The site to be covered on this bacterial acylphosphatase poses a mixed chemical problem. Several positively charged arginines share it with a phenylalanine ring and a glycine-rich loop, so a binder meets charge, nonpolar surface and bare backbone all at once.

Target sequence: MSGFESAARRWLVAGRVQGVGYRAFAARTARGLGLVGGVSNLPDGRVLVVAEGAEHALERLESALWEGPRFARVQTVEAAPAAPDEIRASFDAEFRHDR

Starting minibinder, 79 residues: SEEEREAVGLLLYDMDDYDENDESAFRKIHEKLKKKKVEEISDEEVQEFLGLAREYLKGKGVSDAEYDERLEAYKNPNQ

Every statement about binding here is deduced from computed structures, with nothing measured. Each mutant is built on the baseline, the best design so far, and compared with it. Residues belong to the binder unless marked as the target's.

## Mutant 1

Problem: What does threonine in place of Arg70 do in helix 4?

Solution: The swap is predicted to be advantageous and enters the baseline. Arginine hydrogen-bonds to the backbone of the target's own Arg70, but sits near target Arg16 and Arg73. Threonine gives up that bond and rests against target Arg70 and Phe71, probably relieving charge repulsion.

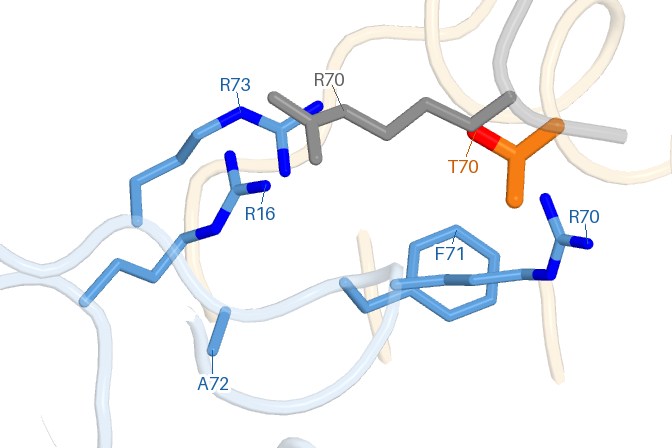
Threonine (orange) in place of Arg70 (gray), with target Arg16, Arg70, Phe71 and Arg73 (blue). In every panel, a dashed line is a polar contact in that particular model; the description keeps to bonds found in a majority of the models.

## Mutant 2

Problem: How does helix 1 take asparagine in place of Tyr13 and isoleucine in place of Met15?

Solution: The pair is predicted to be damaging. Tyr13 lies against target Arg28 and Met15 against target Val20, whereas their replacements only graze the surface. Either loss could be responsible.

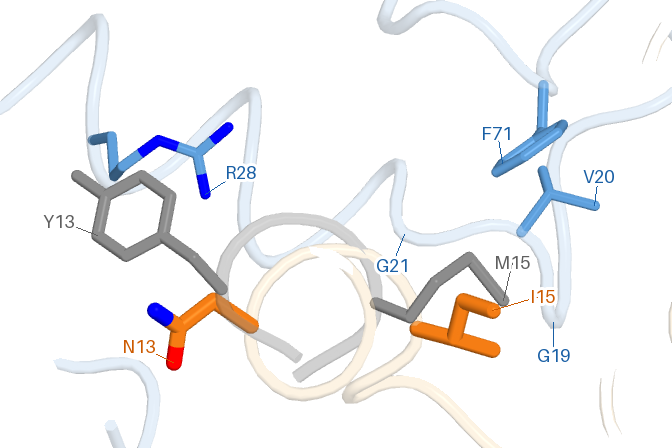
Asparagine in place of Tyr13 and isoleucine in place of Met15, with target Val20 and Arg28.

## Mutant 3

Problem: What follows from isoleucine in place of Val62, in the loop before helix 4?

Solution: The predicted effect is damaging. Both side chains touch target Arg16 and Phe71, but neighbouring Gly61 loses its backbone hydrogen bond to that arginine. The extra carbon may nudge the loop aside.

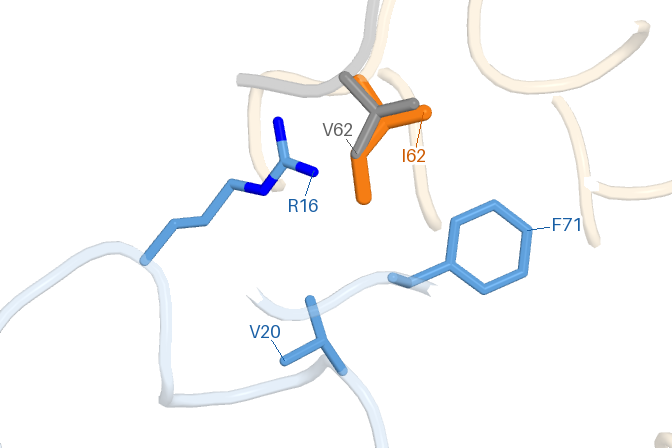
Isoleucine in place of Val62, with target Arg16, Val20 and Phe71.

## Mutant 4

Problem: How does phenylalanine in place of Leu11 fare in helix 1?

Solution: It is predicted to be damaging. Either residue meets target Phe71, and the contacts do not explain the decline. A rigid ring may fit less comfortably than leucine.

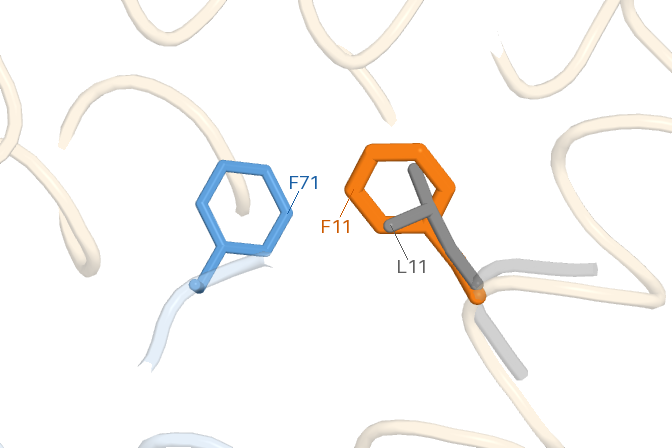
Phenylalanine in place of Leu11, with target Phe71.

## Mutant 5

Problem: What happens with alanine in place of Lys60, in helix 3?

Solution: This swap is predicted to be tolerated, and the baseline keeps lysine. Lys60 only brushes the target, while alanine sits against target Gly19, so the long side chain seems to add little.

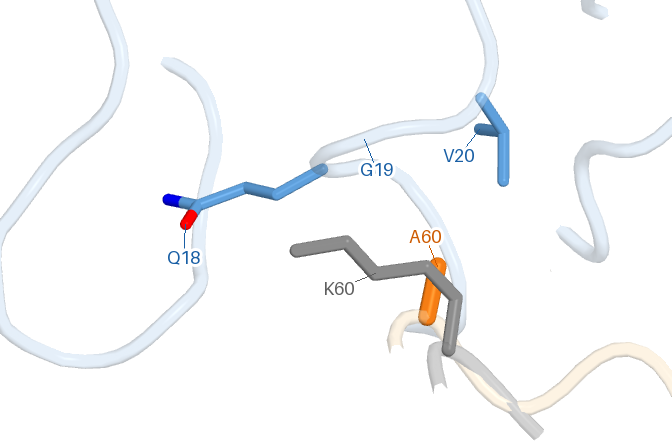
Alanine in place of Lys60, with target Gln18, Gly19 and Val20.

## Mutant 6

Problem: What about leucine in place of Asp19, in a loop, with alanine in place of Glu66, in helix 4?

Solution: Together they are predicted to be severely damaging. In the baseline, Asp19 forms a salt bridge with target Arg23, and Glu66 with target Arg16 and Arg73. Removing both acids plausibly explains the result, but the mutant cannot be placed reliably enough to read its contacts.

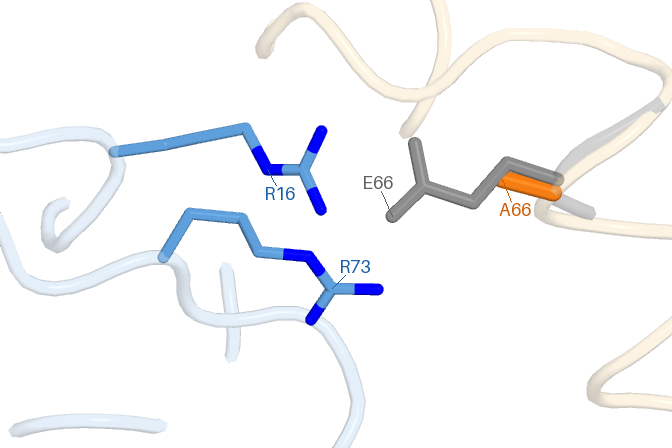
Alanine in place of Glu66, overlaid on the earlier design's pose, with target Arg16 and Arg73.

## Mutant 7

Problem: How do histidine in place of Tyr13 and arginine in place of Glu66 combine?

Solution: The combination is predicted to be damaging. Histidine still leans on target Arg28. Arg66 reaches the backbone of target Arg70, but trades the glutamate's salt bridges for a like charge beside target Arg16. Charge reversal is a likely cause, though neither swap is isolated.

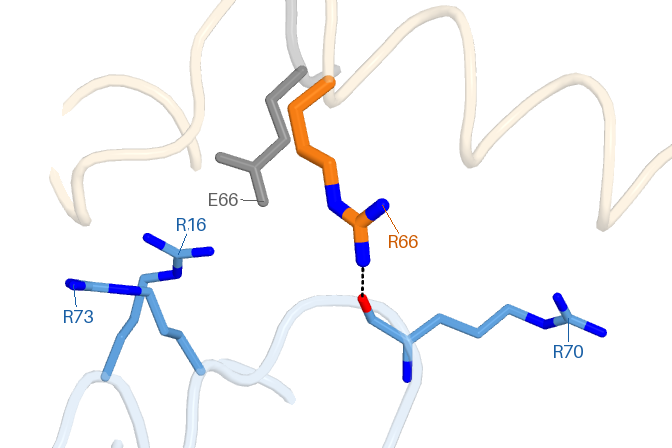
Arginine in place of Glu66, with target Arg16, Arg70 and Arg73.

## Mutant 8

Problem: What does aspartate in place of Tyr13 do?

Solution: Aspartate is predicted to be damaging. Despite its complementary charge, it hardly reaches target Arg28. Asp14 gains a salt bridge to that arginine, apparently too little to replace the ring's packing.

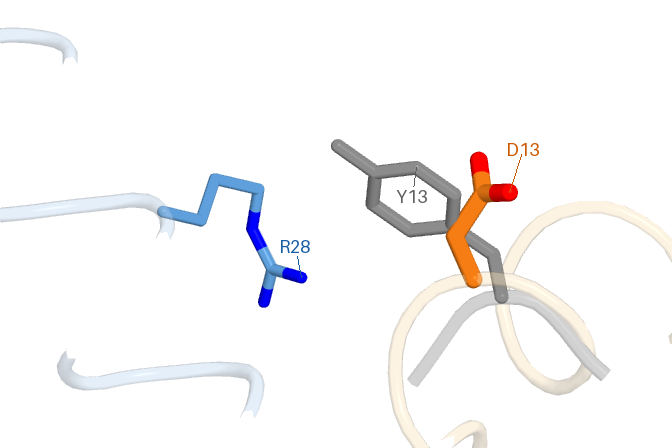
Aspartate in place of Tyr13, with target Arg28.

## Mutant 9

Problem: How does the loop after helix 1 respond to proline in place of Asp19?

Solution: A damaging effect is predicted. The salt bridge to target Arg23 disappears, and proline finds no lasting contact. Lost charge, a constrained backbone or both may account for it.

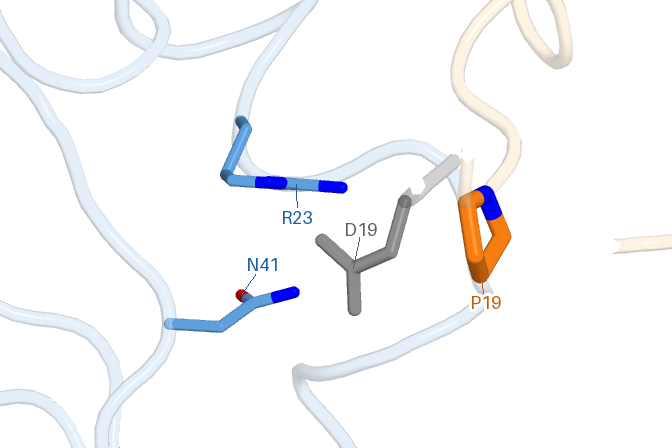
Proline in place of Asp19, with target Arg23 and Asn41.

## Mutant 10

Problem: What comes of proline in place of Asp16, in that loop, with phenylalanine in place of Tyr56, in helix 3?

Solution: This mutant is predicted to be strongly damaging. Both positions make scant contact before and after, so their contacts explain little, though Leu11 parts from target Phe71. Proline may distort the loop, and phenylalanine lacks the hydroxyl that bonds to target Gly19 in several other designs.

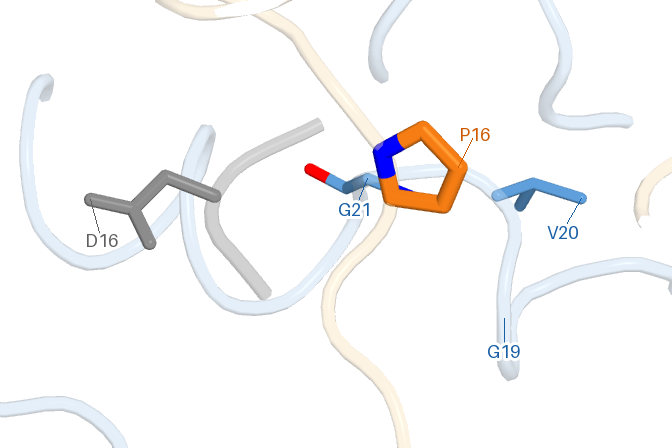
Proline in place of Asp16, with the old binder overlaid on the new pose, beside target Gly19, Val20 and Gly21.

## Mutant 11

Problem: What is the effect of alanine in place of Tyr13?

Solution: The swap is predicted to be damaging. Position 13 loses its packing and backbone hydrogen bond with target Arg28. As with aspartate, Asp14 gains a salt bridge there without making up the loss, suggesting that the broad ring matters.

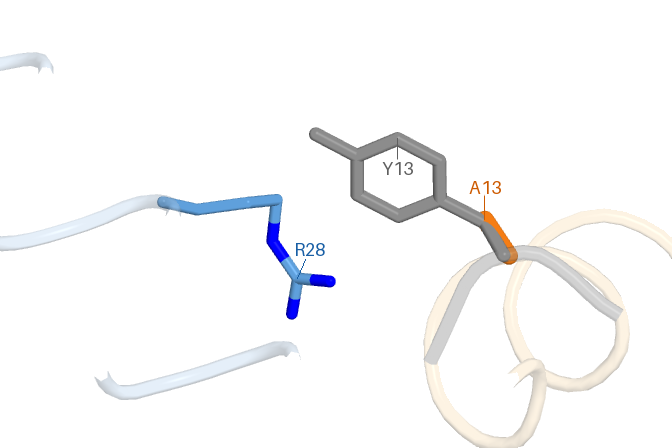
Alanine in place of Tyr13, with target Arg28.

## Mutant 12

Problem: How does phenylalanine in place of Tyr56 fare alongside tyrosine in place of Val62?

Solution: The two are predicted to be highly damaging, and no dependable bound arrangement emerges. Val62 normally nestles against target Arg16 and Phe71. Since even isoleucine is disfavored there, tyrosine may be too bulky, but the swap at 56 could share the blame.

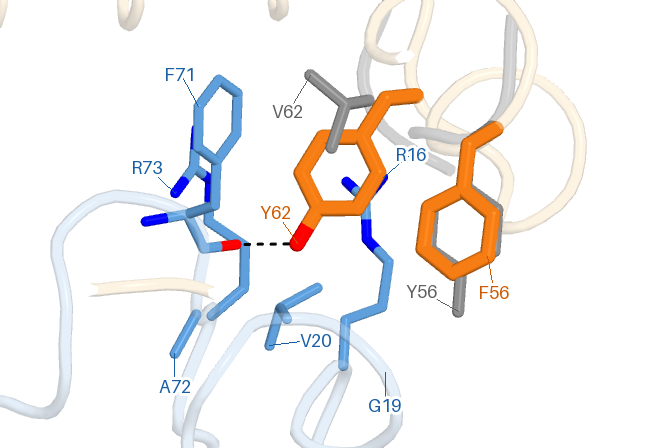
Phenylalanine in place of Tyr56 and tyrosine in place of Val62, with target Arg16, Gly19 and Phe71.

## Mutant 13

Problem: What do lysine in place of Ala73 and aspartate in place of Pro77 do in helix 4?

Solution: They are predicted to be advantageous, and both join the baseline. Proline has no stable contact, whereas Asp77 forms a salt bridge with target Arg70, which position 73 only skims in either form. Tyr56 also regains a hydrogen bond to the backbone of target Gly19. The new charge pair is a plausible cause, but the swaps are not tested separately.

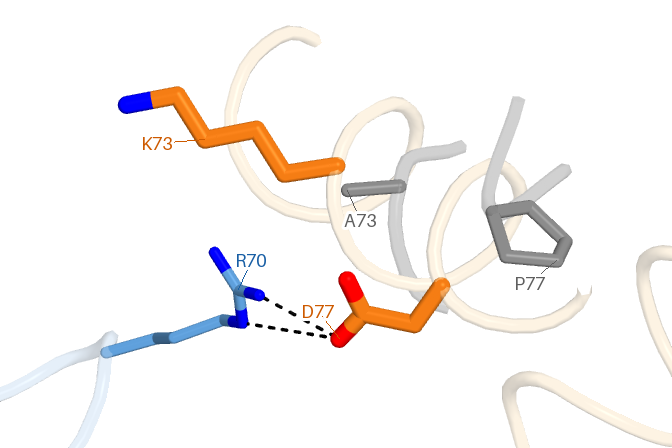
Lysine in place of Ala73 and aspartate in place of Pro77, with target Arg70.

## Mutant 14

Problem: What happens with proline in place of Tyr18, in the loop after helix 1?

Solution: Proline is predicted to be advantageous and is carried forward. Position 18 keeps its backbone hydrogen bond to target Arg23. Asp17 shifts some contacts from that arginine to target Gly19, and Met15 reaches target Phe71, although Asp19 loses its salt bridge. Proline may hold the loop in a shape that suits the site.

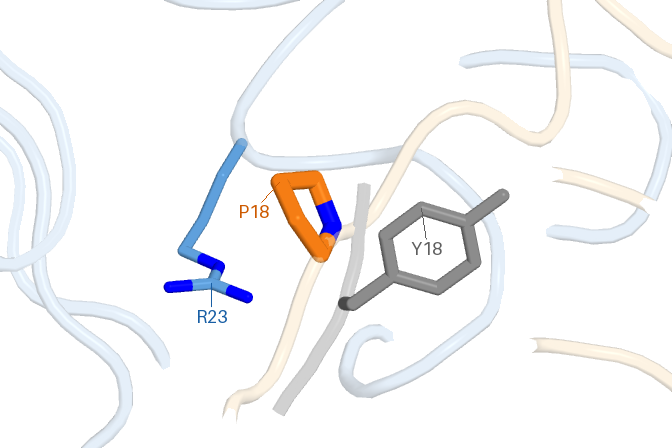
Proline in place of Tyr18, with target Arg23.

## Mutant 15

Problem: How does leucine in place of Asp17 affect the same loop?

Solution: It is predicted to be severely damaging. Aspartate hydrogen-bonds to the backbone of target Gly19, Val20 and Gly21 and pairs with target Arg23. Leucine merely touches target Gly19, and Met15, Pro18 and Arg27 lose contacts too. The target loop's amide groups probably cradle an anion, a role no hydrocarbon can fill.

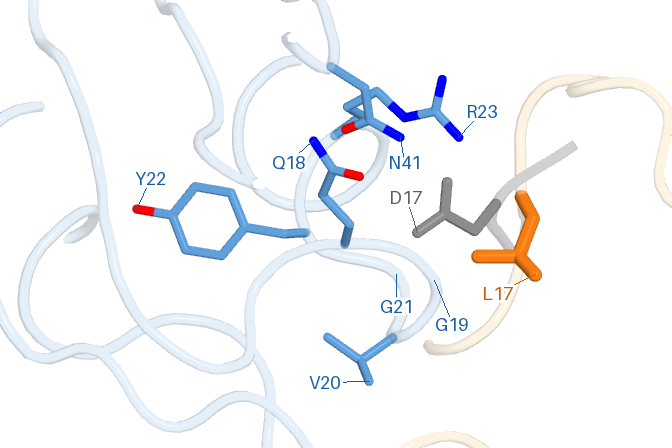
Leucine in place of Asp17, with target Gly19, Val20, Gly21 and Arg23.

## Mutant 16

Problem: What results from asparagine in place of Tyr13 plus arginine in place of Tyr74?

Solution: The predicted result is strongly damaging. Asparagine gives up tyrosine's hydrogen bond and packing with target Arg28. In helix 4, Arg74 still lies against target Arg70 but brings like charges together. Both changes may contribute.

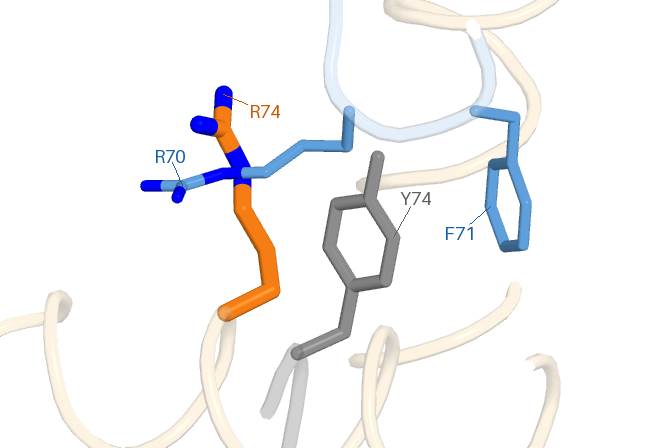
Arginine in place of Tyr74, with target Arg70 and Phe71.

## Mutant 17

Problem: What about phenylalanine in place of Tyr74?

Solution: This is predicted to be tolerated, leaving the baseline unchanged. Either ring rests on target Arg70, so the hydroxyl appears dispensable.

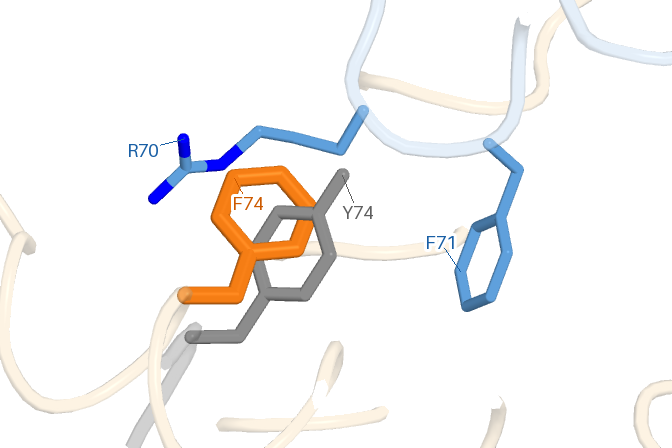
Phenylalanine in place of Tyr74, with target Arg70 and Phe71.

## Mutant 18

Problem: How does helix 3 take isoleucine in place of Tyr56?

Solution: Isoleucine is predicted to be highly damaging. Tyrosine now touches target Gly19 and hydrogen-bonds to its backbone, while the shorter isoleucine makes no persistent contact. Tyr13 also loses its hydrogen bond and Met15 its packing, suggesting that Tyr56 supports the wider interface.

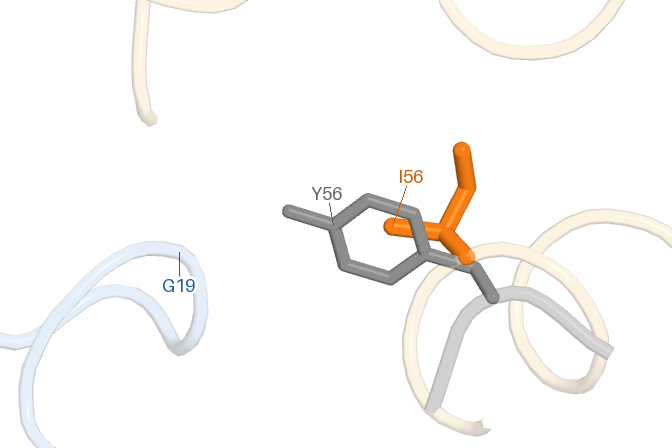
Isoleucine in place of Tyr56, with target Gly19.

## What the target wants

The best design carries Pro18, Thr70, Lys73 and Asp77, and is predicted to bind far better than the start.

Its sequence: SEEEREAVGLLLYDMDDPDENDESAFRKIHEKLKKKKVEEISDEEVQEFLGLAREYLKGKGVSDAEYDETLEKYKNDNQ

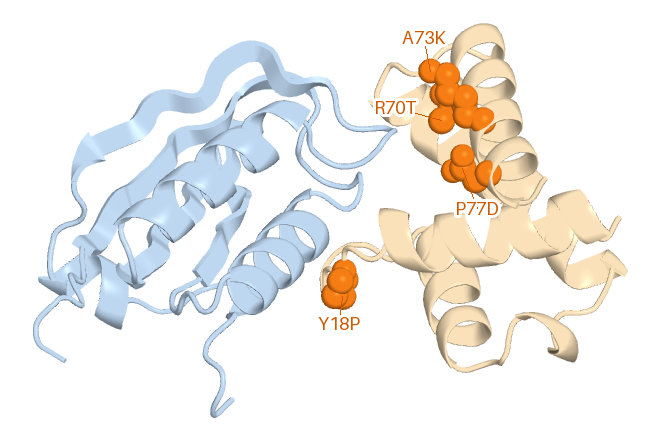
The whole final complex, with the target pale blue, the binder pale orange and side chains that differ from the start as orange spheres.

The predictions favor acids placed where they can reach a partner: Asp17 at the target's glycine-rich loop and Arg23 and, on the evidence of paired swaps, Glu66 by target Arg16 and Arg73 and Asp77 by target Arg70. They favor tyrosine at 13 against target Arg28, tyrosine at 56 against target Gly19, and tyrosine or phenylalanine at 74. Around target Phe71, the modest side chains of Leu11, Val62 and Thr70 are preferred.

They disfavor arginines close to the target's own, extra bulk at 11 or 62, and smaller side chains at 13 or 56. Proline depends on position: it is favored at 18, but not next door at 19.